User: The target is UPF0235 protein PC_RS02435 from Parachlamydiaceae: MFQQTNRGIIIKIKVIPLASFSEKVGWEGDELKIRLAAIPDKGQANTELIRFLSSLFKIRKSSIQLIQGQTSRHKKICIQDISLERLQVLLA

The starting nanobody, numbered sequentially along its chain, is: QVQLVESGGGLVQAGGSLRLSCAASGRTFSSLHFGWFRQAPGKEREFVAAILASGGTTYYADSVKGRFTISRDNAKNTVYLQMNSLKPEDTAVYYCAAMDPDDGGGGDDPFAYWGQGTQVTVSS

Folding the sequences together gives this model.
């Protein structure tokens, strides 16, 4: 679920756009399922994902990078400036 | 499985109106989100509008907001796109698409079901 690297912690996310509000749903296998209140148009869902995770983790948006899945609902996110322990608590 | 068939496209003068229909068959209509997308020649397919399951919340691309209205009729298993104040820039093939908000499968696109499209041409 969590891949530690020298650039940060990588997690896999499955996004569901067109939700009434953005929320963490839970783990589905090794992917974290997240509903996003955004249209599935180019970067709008990606922008909302980063905003939502920034708020959830209480870290800067610049500490969250979309490294795979720019046009896919299956995404990899690299997260900096947060401990593995804190991530595990917030994403449990 | 869901099958989607669009109709209502055609040639219209700028400033005019068209109403597109999308007839859906297969699994339960009321459990799906529906969307309209469009693709102009040489451009990527773009989002136009969506309506959430059970006649819920609607979303629109900025370029069509205030001019287009998406709706659904559960009795007829049909989704509509009312297009008003049409511009030449709205010229495209329009596609109806459907999404299961709870079970999107393993594919890359949240919209798993697509129609074959209907042409809309807006002349100046």
């Amino acid at each position: 679920m969590f891949q530690q690297t020298n650039r940060g912690i990588i997690i896999k996310i499955k996004v569901i756009p067109l939700a009434s509000f953005s929320e963490k749903v839970g783990w589905e296998g090794d992917e974290l399922k997240i509903r996003l209140a955004a249209i599935p148009d180019k970067g709008q869902a990606n922008t909302e994902l980063i905003r939502f995770l920034s708020s959830l983790f209480k870290i800067r948006k610049s500490s969250i990078q979309l490294i795979q899945g720019q046009t896919s609902r299956h995404k990899k996110i690299c997260i900096q400036d947060i401990s593995l322990e804190r991530l595990q608590v917030l994403l449990a | 499985q869901v099958q989607l068939v669009e109709s209502g496209g055609g040639l219209v003068q700028a400033g005019g109106s068209l109403r597109l229909s999308c007839a859906a068959s297969g699994r339960t209509f009321s459990s799906l989100h529906f969307g309209w997308f469009r693709q102009a020649p040489g451009k990527e397919r773009e989002f136009v509008a969506a309506i959430l399951a059970s006649g819920g919340t609607t979303y629109y691309a900025d370029s069509v907001k205030g001019r287009f209205t998406i709706s659904r009729d559960n009795a007829k298993n049909t989704v509509y796109l009312q297009m008003n104040s049409l511009k030449p820039e709205d010229t495209a093939v329009y596609y109806c698409a459907a999404m299961d908000p709870d079970d999107g499968g393993g594919g890359d696109d949240p919209f798993a079901y697509w129609g074959q499209g209907t042409q809309v041409t807006v002349s100046s």

Model: All structures and outcomes here are a model's predictions, plausible but untested by experiment.

User: Would Y59M/G106H strengthen the binder's grip?

Model: Yes, it is predicted to. In CDR2, methionine keeps tyrosine's hydrophobic contact with target L18 and I39 but loses its hydrogen bond to the A19 backbone. In CDR3, H106 gives up glycine's backbone bond to target H74 and only grazes R73. Binder P110 leaves R73, while binder H33 gains a bond to the L18 backbone and F37 meets target P40. These indirect gains may explain the result, though neither swap is isolated. This becomes the baseline.

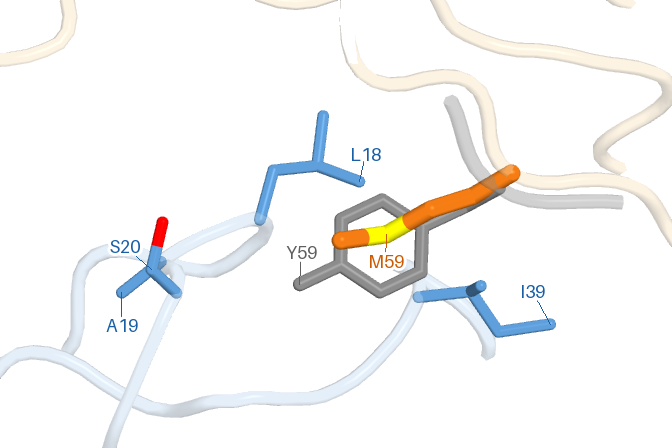
Y59M beside target L18, A19 and I39, with the old side chain gray, the new one orange and target residues blue. Each close-up shows one of several predicted models, with close polar atoms joined by dashes; some don't hold up in repeat predictions, and the text doesn't count them.

User: Does D103E/F111L bind less well than that baseline?

Model: Yes, less well in the model. In CDR3, E103 keeps the salt bridge to target K14, remains near the like-charged E28 and adds a backbone bond to R73. F111 lies against target L18 and P40, whereas the smaller leucine hardly reaches L18. Binder H33 and M99 also lose nonpolar contacts, so looser packing is a plausible cause.

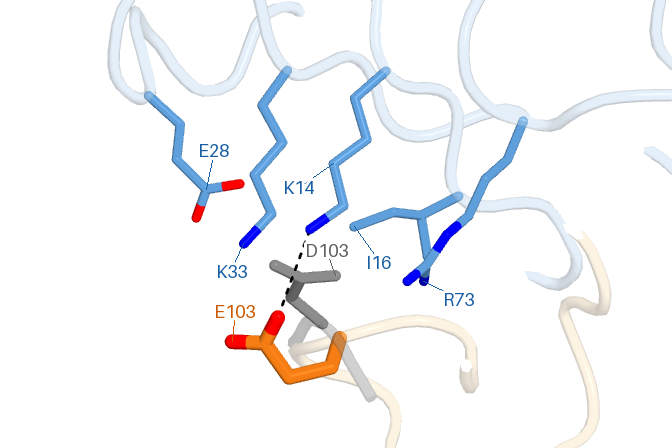
D103E with target K14, E28, K33 and R73.

User: What's the binding outcome of M59L/G105A?

Model: A large predicted reduction, with no reliable placement of the binder. In the baseline, M59 covers target L18 and I39, and G105 brushes R73. Leucine branches closer to the backbone than methionine, and alanine restricts a glycine-rich loop; either might spoil the fit.

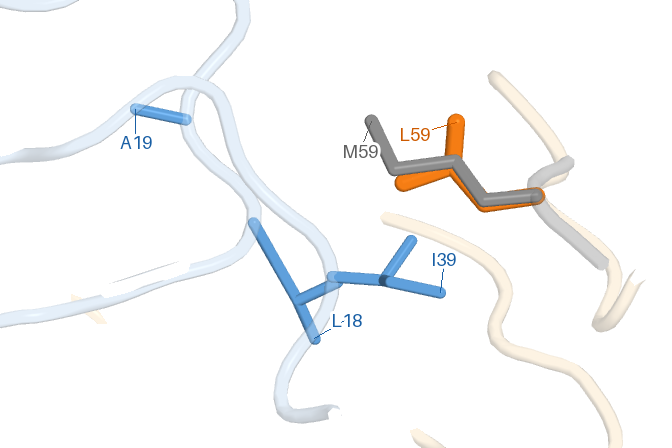
M59L next to target L18, A19 and I39.

User: Would you expect M59Y/D108R to destabilise the complex?

Model: Yes, it is likely destabilised. Tyrosine still covers target L18 and I39. R108 keeps the backbone pairing with target R73, but its other hydrogen bond moves from S72 to T71. Binder G105, H106 and P110 gain contacts, while F37 loses target P40. Arginine may suit this basic region poorly, though the contacts give no clear cause.

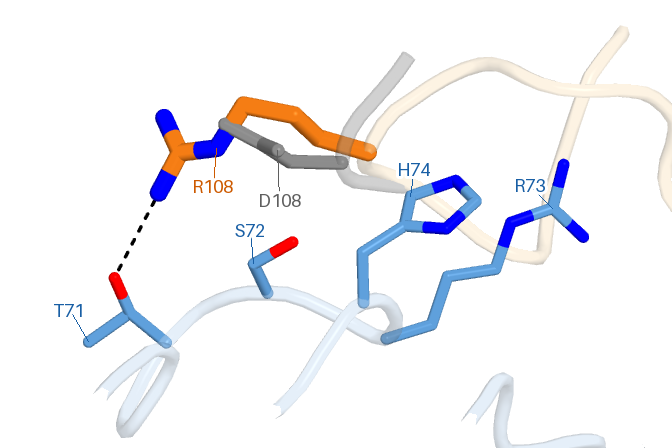
D108R alongside target T71, S72, R73 and H74.

User: Any binding penalty from H33N/P110D?

Model: None; the model predicts a bonus. In CDR1, asparagine keeps the bond to the target L18 backbone without histidine's packing. D110 rests against target P17, as proline does. Binder D103 gains a salt bridge to target K33 and a backbone bond to R73, although binder F37, M99 and F111 lose contacts with target prolines. A better-placed, more acidic CDR3 may suit this basic surface. Both swaps join the baseline.

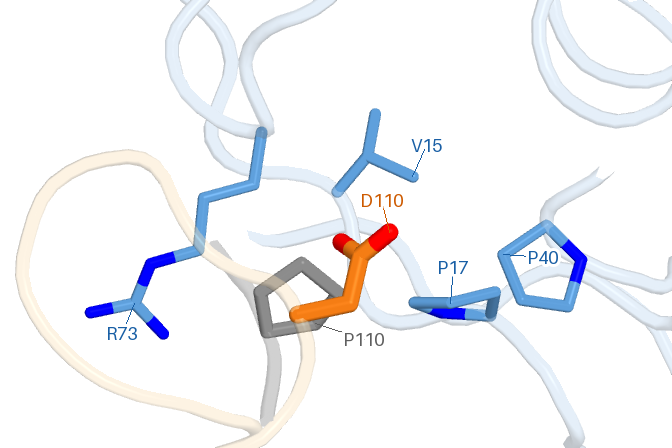
P110D near target P17, P40 and R73.

User: Would P101D/D102N tighten the grip?

Model: No, the predicted grip is far weaker. P101 skims target I16 and R35, while D102 forms a salt bridge with R35 and a backbone bond to target K33. Neither replacement holds a lasting contact, and binder M99, G107 and D108 lose interactions too. Neutralising D102 or removing proline's rigidity could unsettle CDR3.

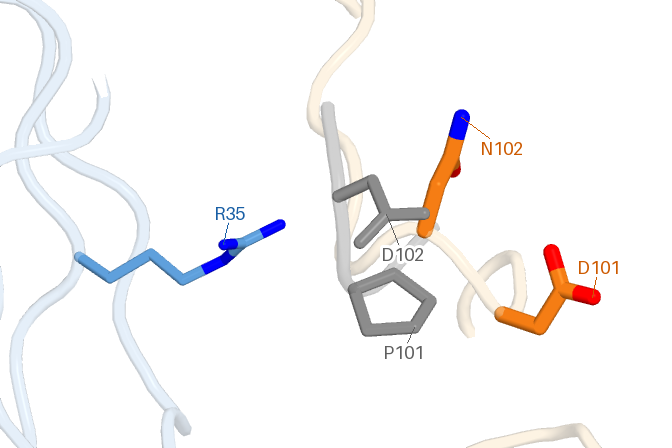
P101D and D102N with target R35.

User: Does L52F/D109E bind less well than the baseline?

Model: Yes, far less well by prediction, and the model cannot settle on a complex. L52 in CDR2 normally sits against target L18, and D109 just reaches R73. Since glutamate preserves the charge, bulk or shape may be the problem at either site.

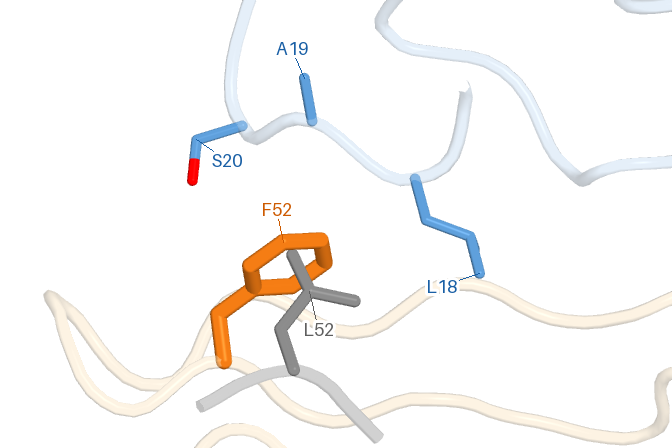
L52F beside target L18, A19 and S20.

User: What happens to binding with L52A/S54L?

Model: A steep computed drop, again without a trustworthy binding mode. Alanine removes most of the side chain that meets target L18, while leucine adds bulk where S54 grazes target S20. A gap or crowding in CDR2 could be responsible.

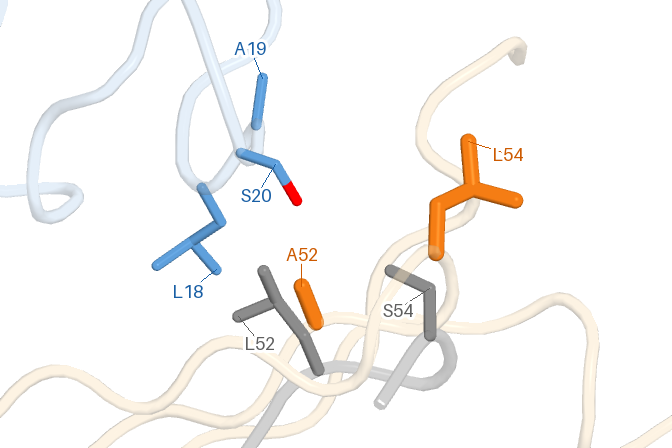
L52A and S54L facing target L18, A19 and S20.

User: Would you expect L52M/D102T to destabilise the complex?

Model: Yes, probably severely; no dependable arrangement emerges. Methionine stays hydrophobic but reshapes the surface offered to target L18, and threonine cannot form D102's salt bridge with target R35. Both this design and the one with D102N fare badly, suggesting that the charge matters.

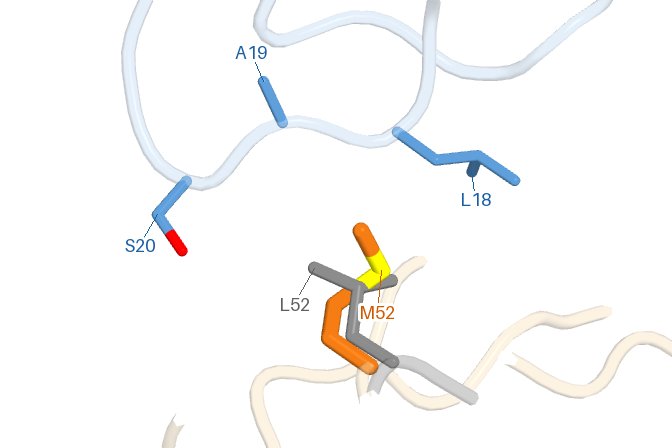
L52M by target L18, A19 and S20.

User: Any binding penalty from A50N/G104P?

Model: Yes, a heavy predicted penalty, with the binder's position left uncertain. Asparagine puts a larger, polar group where A50 in CDR2 touches the hydrophobic target L18. Proline constrains the backbone where G104 passes lightly over target I16 and R73. Either could disrupt the interface.

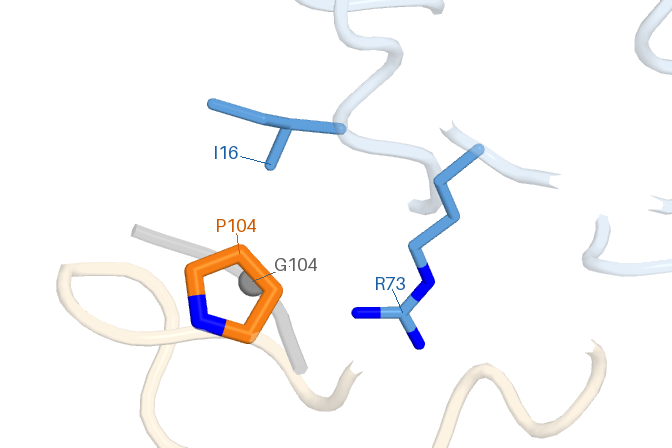
G104P near target I16 and R73.

User: Would A50V/D108S strengthen the hold on the target?

Model: No, the modelled hold is much weaker, and no convincing complex forms. Valine is nonpolar yet larger than alanine, so room beside target L18 may be limited. Serine removes the carboxylate from D108, which hydrogen-bonds to target S72 and pairs its backbone with R73.

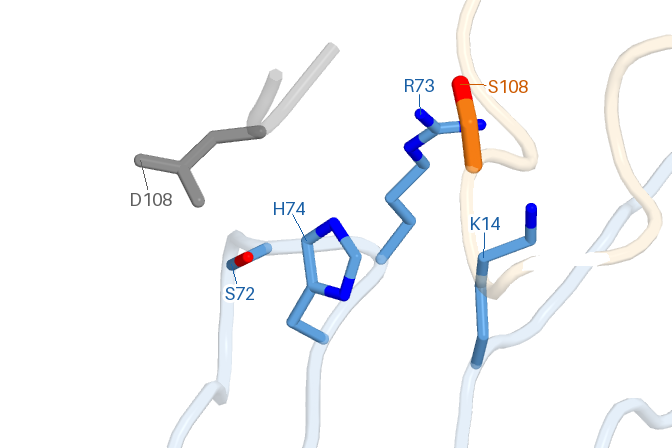
D108S with target S72, R73 and H74, the variant overlaid on the baseline's pose.

User: Does G105Y/F111R bind less well than the baseline?

Model: Yes, less well as modelled, and the binder shifts. Position 105 trades its backbone bond to target R73 for contact with P40. R111 abandons target L18 and lies against R73, bringing positive charges together. Binder F37 and F47 gain packing, and D103 moves its salt bridge from target K33 to R73. Repulsion and the displaced loop may outweigh the gains.

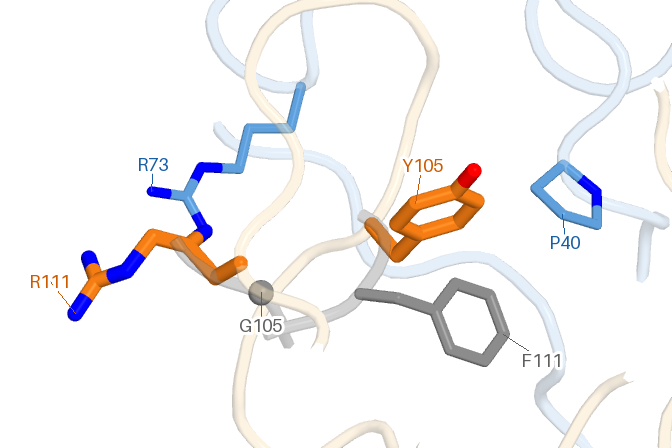
G105Y and F111R with target P40 and R73, the old binder overlaid on the new pose.

User: What's the binding outcome of G105Y/D109I?

Model: A sharp predicted reduction, with no credible docking. Tyrosine again replaces the glycine bonded to target R73, and isoleucine removes a negative charge near that arginine. G105Y still yields a modelled complex when paired with F111R, so it need not explain this alone.

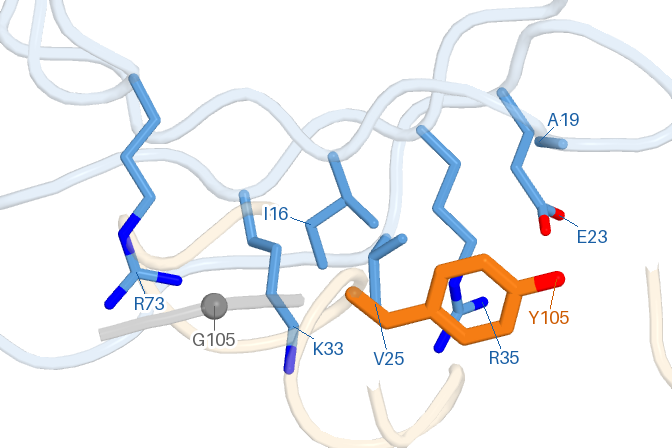
G105Y among target I16, K33, R35 and R73, the variant overlaid on the baseline's pose.

User: Would you expect H106G/D110E to destabilise the complex?

Model: Yes, it is likely destabilised substantially. Position 106 still only brushes target R73, E110 still meets P17, and binder D103 even gains a backbone bond to target K14. The contacts do not explain the loss.

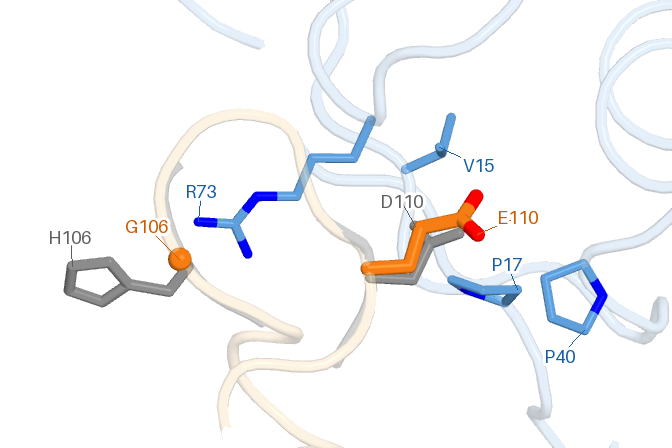
H106G and D110E with target P17, P40 and R73.

User: Any binding penalty from M59Y/D109Y?

Model: Yes, a large one is predicted. Y59 retains target L18 and I39, adds A37 and A38, and bonds to the A19 backbone. Y109 exchanges slight contact with target R73 for packing against P40. The binder shifts: F47 reaches target L18 and D110 forms a salt bridge with R73, but M99 leaves L18 and D102 loses its bond to target K33. The new contacts apparently do not compensate for the rearrangement.

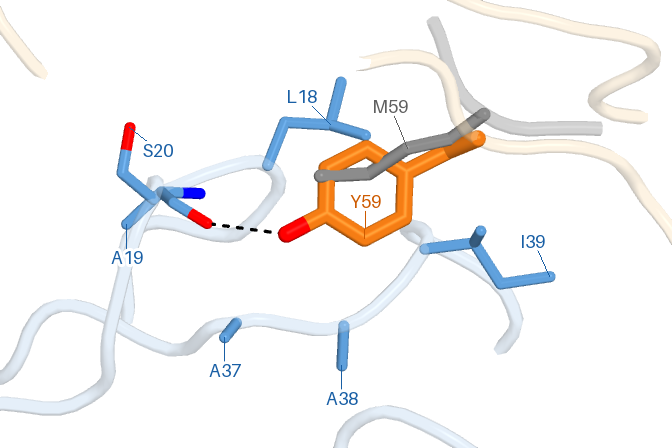
M59Y against target L18, A19, A37, A38 and I39.

User: Would L52F/G107K strengthen the grip?

Model: No, it is expected to weaken it greatly, and the binder finds no well-defined position. Phenylalanine again enlarges the residue beside target L18. G107 makes backbone bonds to target R73 and H74, and lysine could disturb that geometry while adding positive charge near R73.

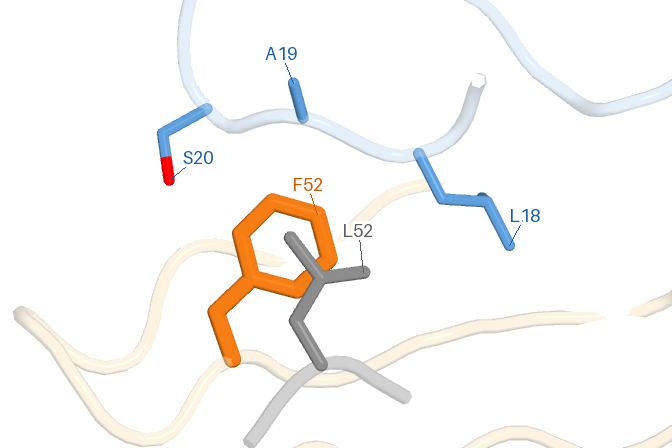
L52F with target L18, A19 and S20.

User: Which design is best overall?

Model: The one carrying H33N/Y59M/G106H/P110D, which has a confidently modelled interface and is predicted to bind far better than the start: QVQLVESGGGLVQAGGSLRLSCAASGRTFSSLNFGWFRQAPGKEREFVAAILASGGTTMYADSVKGRFTISRDNAKNTVYLQMNSLKPEDTAVYYCAAMDPDDGGHGDDDFAYWGQGTQVTVSS

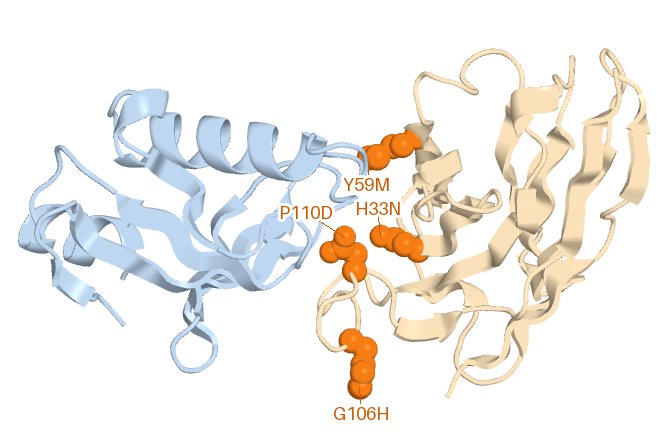
The final complex, with the target pale blue, the binder pale orange and side chains that differ from the start as orange spheres.

User: What does this target want from a binder?

Model: The predictions favor a close hydrophobic fit around target L18, supplied by binder A50, L52, M59, M99 and F111, with binder N33 bonding to the L18 backbone. Framework F47 covers target I39, P40 and D41. Position 50 appears best kept small, 52 as leucine, 59 as methionine and 111 aromatic.

They also favor an acidic, glycine-rich CDR3 against the basic surface. Binder D102 pairs with target R35, D103 with K33 and D108 with S72, while D110 rests on P17. Binder G105, G107 and D108 hold target R73 through backbone bonds, and G107 also holds H74.

Since swaps come in pairs, individual preferences remain inferences. The predictions argue against reshaping the residues around target L18, replacing glycines 104, 105 or 107, bringing positive charge near target R73, and removing or even lengthening the CDR3 aspartates.